# Recognition of a HEPN domain-containing protein by a nanobody

Target, a HEPN domain-containing protein: MKKNREEALRWLDQAEYDLESAKRNYENEIYAYACFMCEQSAQKTLKAYLYFKGERYIWEHSIQKLVEKCKNYDEEITKFLTTGAILDKYYLTTRYPDAIAPPAVPYQSFTRKEAEEAIHLTSELFLFVKNKIIV

Starting nanobody: EVQLVESGGGLVQPGGSLRLSCAASGFTISDYHMSWVRQAPGKGLEWVSYIWRDFNLPNYADSVKGRFTISRDNSKNTLYLQMNSLRAEDTASYYCARENFGRVGNIVWGQGTLVTVSS

Structure prediction before any mutation:
Amino acid sequence: MKKNREEALRWLDQAEYDLESAKRNYENEIYAYACFMCEQSAQKTLKAYLYFKGERYIWEHSIQKLVEKCKNYDEEITKFLTTGAILDKYYLTTRYPDAIAPPAVPYQSFTRKEAEEAIHLTSELFLFVKNKIIV
Amino acid sequence: EVQLVESGGGLVQPGGSLRLSCAASGFTISDYHMSWVRQAPGKGLEWVSYIWRDFNLPNYADSVKGRFTISRDNSKNTLYLQMNSLRAEDTASYYCARENFGRVGNIVWGQGTLVTVSS
Repeated sequence: MKKNREEALRWLDQAEYDLESAKRNYENEIYAYACFMCEQSAQKTLKAYLYFKGERYIWEHSIQKLVEKCKNYDEEITKFLTTGAILDKYYLTTRYPDAIAPPAVPYQSFTRKEAEEAIHLTSELFLFVKNKIIV
Repeated sequence: EVQLVESGGGLVQPGGSLRLSCAASGFTISDYHMSWVRQAPGKGLEWVSYIWRDFNLPNYADSVKGRFTISRDNSKNTLYLQMNSLRAEDTASYYCARENFGRVGNIVWGQGTLVTVSS
């Protein structure tokens, strides 16, 4: 219990840092990295939850699949399956030109509205998990 | 010395409004993530709102979305919670919290202010 909680809090702390980084990139109009940092934050947030529940060796990177693993402990988390689907697309499309149709490149293909949505969805997930771990 | 002092609680009828204030001293409020946390009688803690340091995109629990608004006035070093359309289930002690990156045990808490929503 104490070791699980301490590990979960480390991951939640890093998730919070990544989400702050997303917000800074958003303020600087660097929307692709804002979306990417949201994906990173959400991934770490869900891993924090799973470590809190005593899971080990979490190799999954898909936010949607991580939500499905968390569902085994808390059905309420399934409300974030759509969040997972949206954020999962940012893992590849923010870093690799071949994941975006030519002539577009990643930094040119993301809007302010997309970054705002990513931040909002990730912040909701973060607060949900925070309420489950810290209390 | 770091302190958070909440005020503005009281008795209000369902559908009413209250504005909570949290005066901070000993630190600059915009340097930290801040939150409002409530505890209903006989219940655990619930983070109802979270505002990121030096950032204008607050976050809300589903239970209060569309009814509560977190804000801050950096010139007064004060955090606010505007609570509208209050319901009986909003009855709780409301705490202002200075969040700590990575350690729950290092959250700085205010003393709380009681909000009672009753006919």

The site lay mainly on two helical stretches of the target, L9 to E27 and E116 to I134, where hydrophobic residues such as L19, F126 and L127 mixed with charged ones such as E16, E20 and K130. The nanobody approached with CDR2, CDR3 and parts of CDR1 and the framework. Its residues are numbered sequentially, not by an antibody scheme.

All structures and binding changes were computed, and none was confirmed by measurement. Each trial mutated the reference, meaning the best design so far, and was compared with it.

## Trial 1. Y50W+G102K

The binder's Y50, in CDR2, hydrogen-bonded to target E16, while G102, in CDR3, grazed target D13. With Y50W+G102K, predicted binding went down, and the reference stayed. The variant could not be placed reliably. Both mutations added bulk, so crowding at either position was a possible cause.

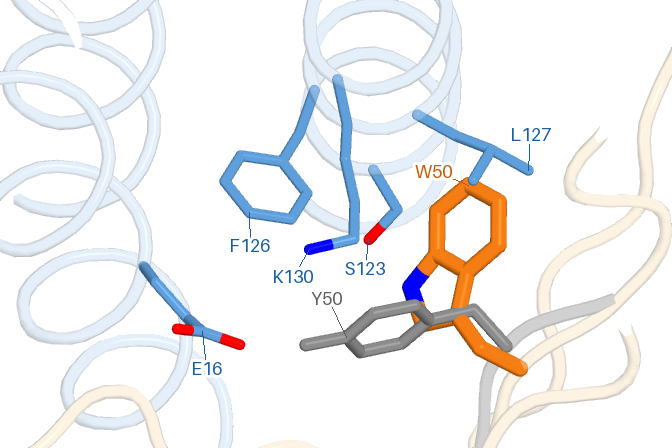
Y50W overlaid on the earlier pose near target E16, F126, L127 and K130, with the old side chain gray, the new one orange and target residues blue. Throughout, dashed lines are the polar contacts of just the one model drawn; the text counts only contacts that most of the models share.

## Trial 2. N59L

The binder's N59, in CDR2, rested against target S123. Put simply, N59L was predicted to make the binder stick more tightly, and it entered the reference. Leucine kept the S123 contact, although binder W47 lost a backbone hydrogen bond to target N131. A nonpolar side chain may have been easier to bury in this particular pose.

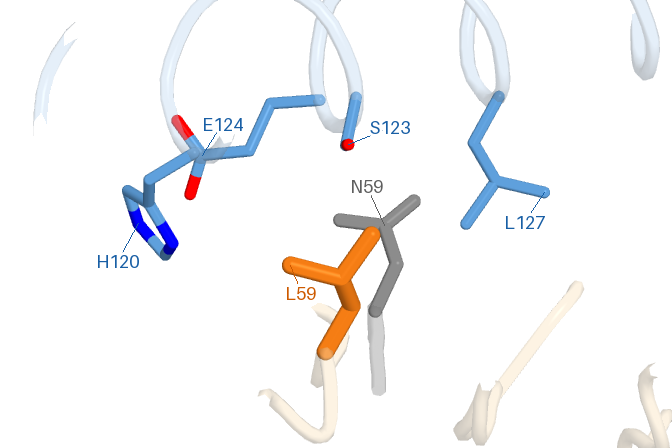
N59L beside target H120, S123, E124 and L127.

## Trial 3. F55N+L57P

In the binder's CDR2, F55 lay against target K23, Y26 and I119, and L57 against H120. Carrying F55N+L57P, the binder formed a far weaker predicted interaction than the reference and was set aside. No dependable pose emerged. Asparagine removed a broad nonpolar face and proline could have distorted the loop, but their effects were not separated.

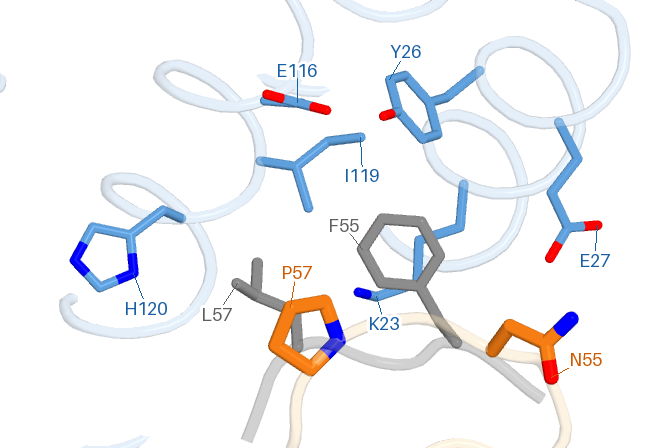
F55N+L57P with target K23, Y26, E27, E116, I119 and H120.

## Trial 4. L59N+E99D

The binder's L59 touched target S123, and E99, in CDR3, formed a salt bridge with target K130. Under L59N+E99D, computed binding dropped sharply, so neither mutation was kept. The binding geometry was uncertain. Since the starting design had accommodated N59, suspicion fell on aspartate, which has the charge of glutamate but may have been too short to reach K130.

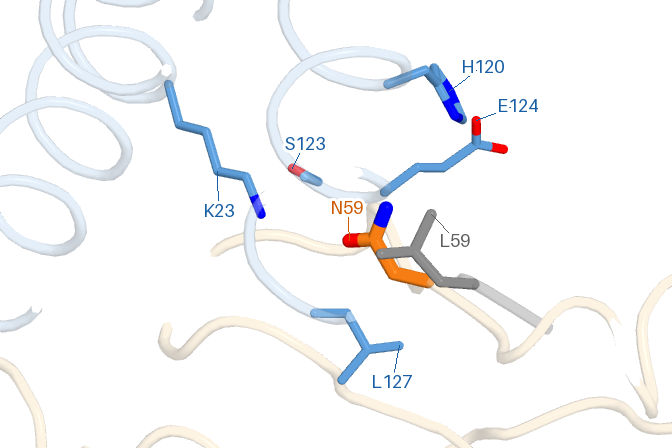
L59N near target K23, H120, S123, E124 and L127.

## Trial 5. W52R+D54K

In the binder's CDR2, W52 covered target L19, K23 and S123, while D54 paired with target R24 and lay near the like charges of E20 and E27. W52R+D54K was expected to make the binder stick far less tightly, and was dropped. Modelling gave no trustworthy complex. Losing the large ring, or bringing positive charges toward K23 and R24, could have outweighed any attraction to the glutamates.

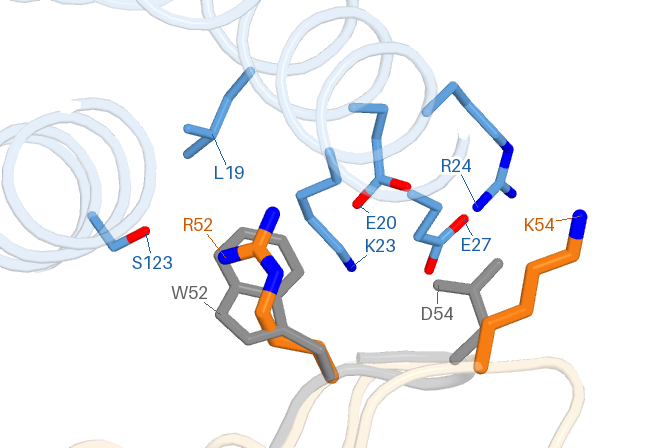
W52R+D54K overlaid on the earlier pose, with target L19, E20, K23, R24, E27 and S123.

## Trial 6. L57I+N100E

The binder's L57 leaned on target H120, and N100, in CDR3, only brushed target E16. With L57I+N100E, the modelled interaction was stronger than that of the reference, and both mutations were carried forward.

I57 now met target E116, while E100 remained marginal to E16. Binder R53 moved away from the like charge of target R24. Against that, binder H33 lost a hydrogen bond to target E20, W47 left target L127, and D62 approached the like charge of target E124. The branched isoleucine may have reseated CDR2, but neither mutation could be credited alone.

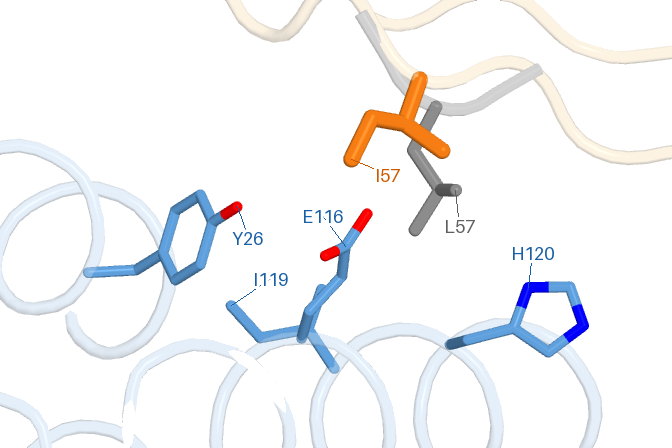
L57I among target Y26, E116, I119 and H120.

## Trial 7. Y50F

In the reference, the binder's Y50 now rested on target L127. Predicted binding went up with Y50F, which joined the reference. Phenylalanine preserved the L127 contact, and binder W52 gained one with target S123. The ring apparently did the work against leucine, and the hydroxyl seemed dispensable in this background.

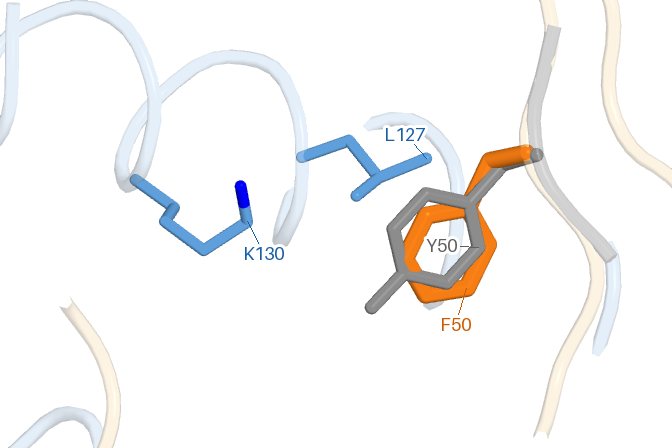
Y50F beside target L127 and K130.

## Trial 8. R103N+I107V

In the binder's CDR3, R103 skimmed target D13 and E16, and I107 sat against target I134. R103N+I107V loosened the predicted grip greatly, and the reference was unchanged.

N103 merely grazed D13, and V107 hardly reached I134. Binder V104 lost its contact with target E16, and R53 again neared target R24. Removing a positive charge beside acidic residues and shortening a hydrophobic contact were both plausible costs.

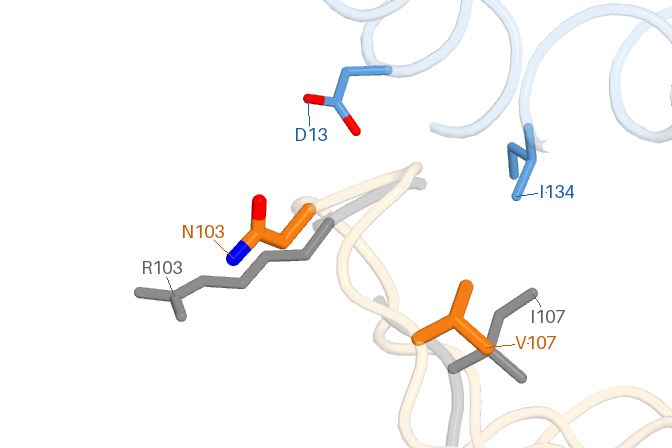
R103N+I107V with target D13 and I134.

## Trial 9. F55I+F101L

The binder's F55 contacted target K23, Y26 and I119, while F101, in CDR3, spanned target E16, Y17 and E20. Carrying F55I+F101L, the binder had a much weaker computed interaction than the reference and was discarded. Its position on the target was unresolved. Both replacements were hydrophobic, which suggested that ring size or flatness mattered at one or both positions.

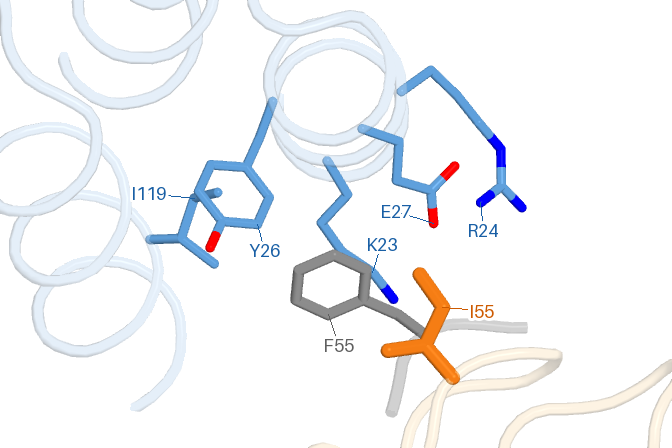
F55I near target K23, R24, Y26, E27 and I119.

## Trial 10. W52S+V104Y

The binder's W52 lay over target L19, S123 and F126. V104, in CDR3, nestled among target L12, D13, E16 and K130, with a backbone hydrogen bond to D13. With W52S+V104Y, predicted binding fell steeply, and the pair was not retained. No convincing arrangement was found. Serine may have left a cavity, and tyrosine may have overfilled the space that suited valine.

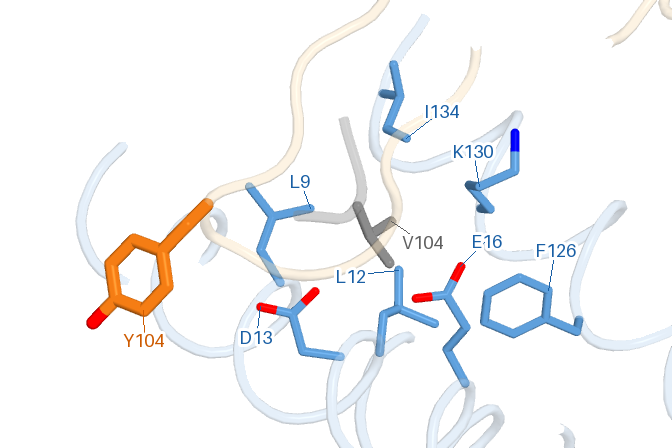
V104Y overlaid on the earlier pose, with target L9, L12, D13, E16, F126, K130 and I134.

## Trial 11. F50Y+L59N

The binder's F50 touched target L127, and L59 touched both S123 and L127. F50Y+L59N, which restored two starting residues, was predicted to make the binder stick more tightly and gave the new reference.

Y50 and N59 both met L127. Binder W52 traded target S123 for E16 and a hydrogen bond to E20, and D54 moved clear of E20's like charge. In the framework, W47 gained target I134 as L45 lost V135. The gain may have come from this resettling. Since the opposite mutations had each helped earlier, preferences here seemed to depend on the surrounding residues.

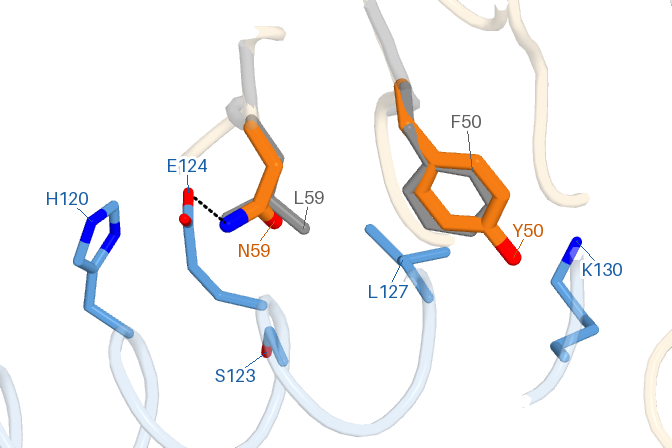
F50Y+L59N with target H120, S123, E124, L127 and K130.

## Trial 12. F55I

The binder's F55 reached target K23, Y26, E27 and I119. With F55I alone, the predicted interaction was far weaker than that of the reference, which stood.

Isoleucine touched K23, R24 and E27 but missed Y26 and I119. Binder W52 lost target F126, and R53 and D54 lost backbone hydrogen bonds to target R24. New contacts from binder W47 to target L127, K130 and N131 did not compensate. The phenyl ring probably anchored CDR2 by reaching Y26 and I119.

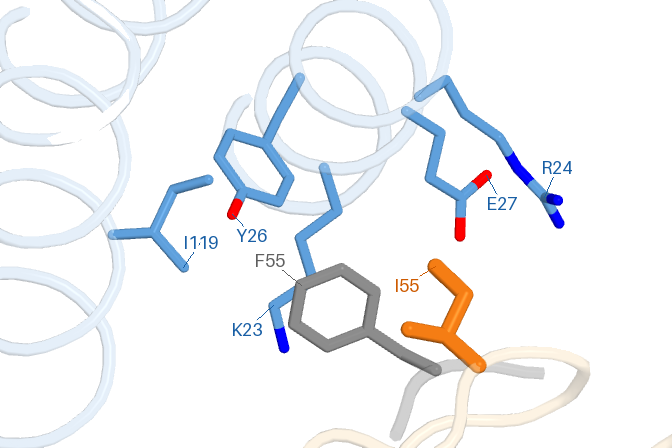
F55I with target K23, R24, Y26, E27 and I119.

## Trial 13. Y50H+I57D

The binder's Y50 rested on target L127, and I57 on Y26 and E116. Modelled binding went down with Y50H+I57D, and the reference was retained.

H50 kept L127, while D57 exchanged the isoleucine's contacts for a hydrogen bond to target H120. Binder W52 shifted from target E16 and E20 toward S123 and L127, and D54 again approached target E20. The new bond may not have repaid the lost packing, though either mutation could have been responsible.

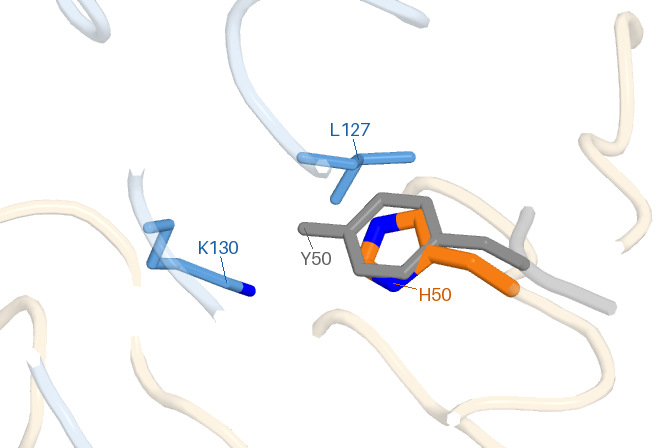
Y50H beside target L127 and K130.

## Trial 14. G105D

The binder's G105, in CDR3, made slight contact with target I134. Put simply, G105D was predicted to make the binder stick much less tightly, and it was rejected.

Aspartate gained a salt bridge with target R5 and a contact with L9. However, binder V104 lost target K130, W52 lost its packing against E20, and R53 lost its backbone hydrogen bond to R24. Adding a side chain here probably displaced the binder enough to cost more than the ion pair returned.

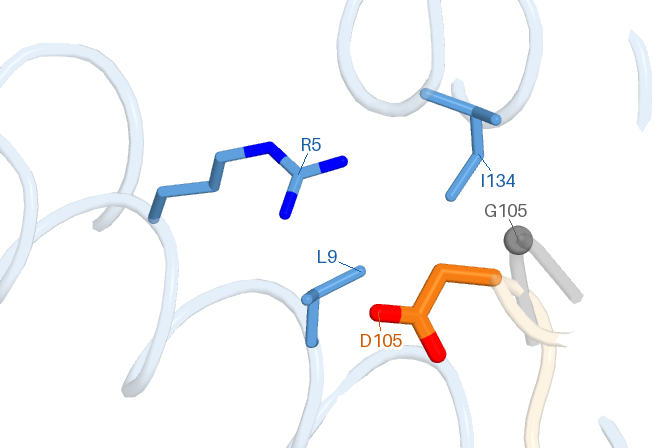
G105D with target R5, L9 and I134.

## Trial 15. F55S+E99T

The binder's F55 lay against target K23, Y26, E27 and I119, and E99 paired with target K130. Carrying F55S+E99T, the binder formed a far weaker computed interaction than the reference and was not adopted. No credible pose was obtained. Removing both the ring and the charge probably weakened separate anchors, in line with earlier trials at these positions.

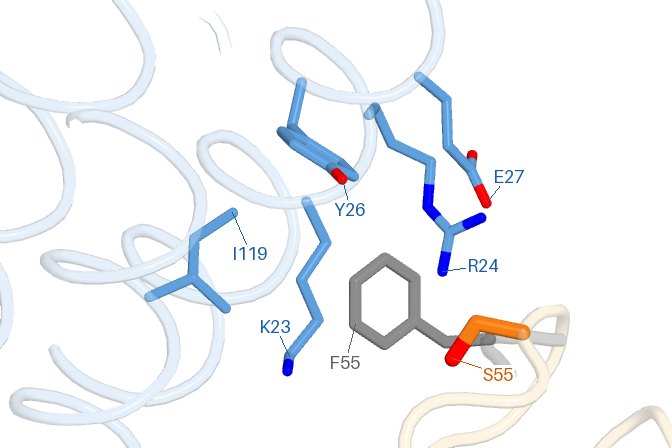
F55S overlaid on the earlier pose, with target K23, R24, Y26, E27 and I119.

## The best design and what the target wants

The best design came from trial 11: EVQLVESGGGLVQPGGSLRLSCAASGFTISDYHMSWVRQAPGKGLEWVSYIWRDFNIPNYADSVKGRFTISRDNSKNTLYLQMNSLRAEDTASYYCAREEFGRVGNIVWGQGTLVTVSS

It differed from the start only by L57I+N100E, yet was predicted to bind far better, with a confidently modelled interface.

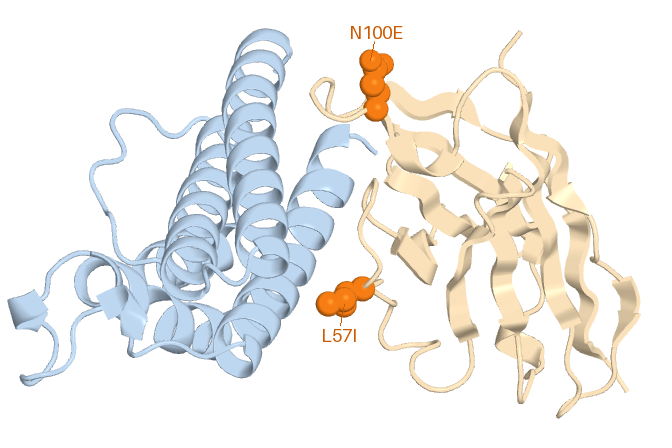
The final complex, with the target pale blue, the binder pale orange and side chains that differ from the start as orange spheres.

The predictions favored aromatic anchors on the binder. The clearest was F55, against target K23, Y26, E27 and I119. Evidence for W52, over target L19 and F126, and F101, over Y17, came only from paired mutations. So did the support for nonpolar I57 near target Y26, compact V104 beside L12, I107 near I134, and the long acidic E99 facing K130. Binder position 50 suited tyrosine or phenylalanine against target L127, and position 59 took asparagine or leucine according to context. Binder R53 and D54 held target R24 through backbone hydrogen bonds, with R53 also paired to E20.

The predictions argued against shrinking the aromatic anchors, shortening or neutralizing E99, and putting bulk at V104 or aspartate at G105. A new salt bridge or hydrogen bond was a poor trade when it came with the loss of established packing.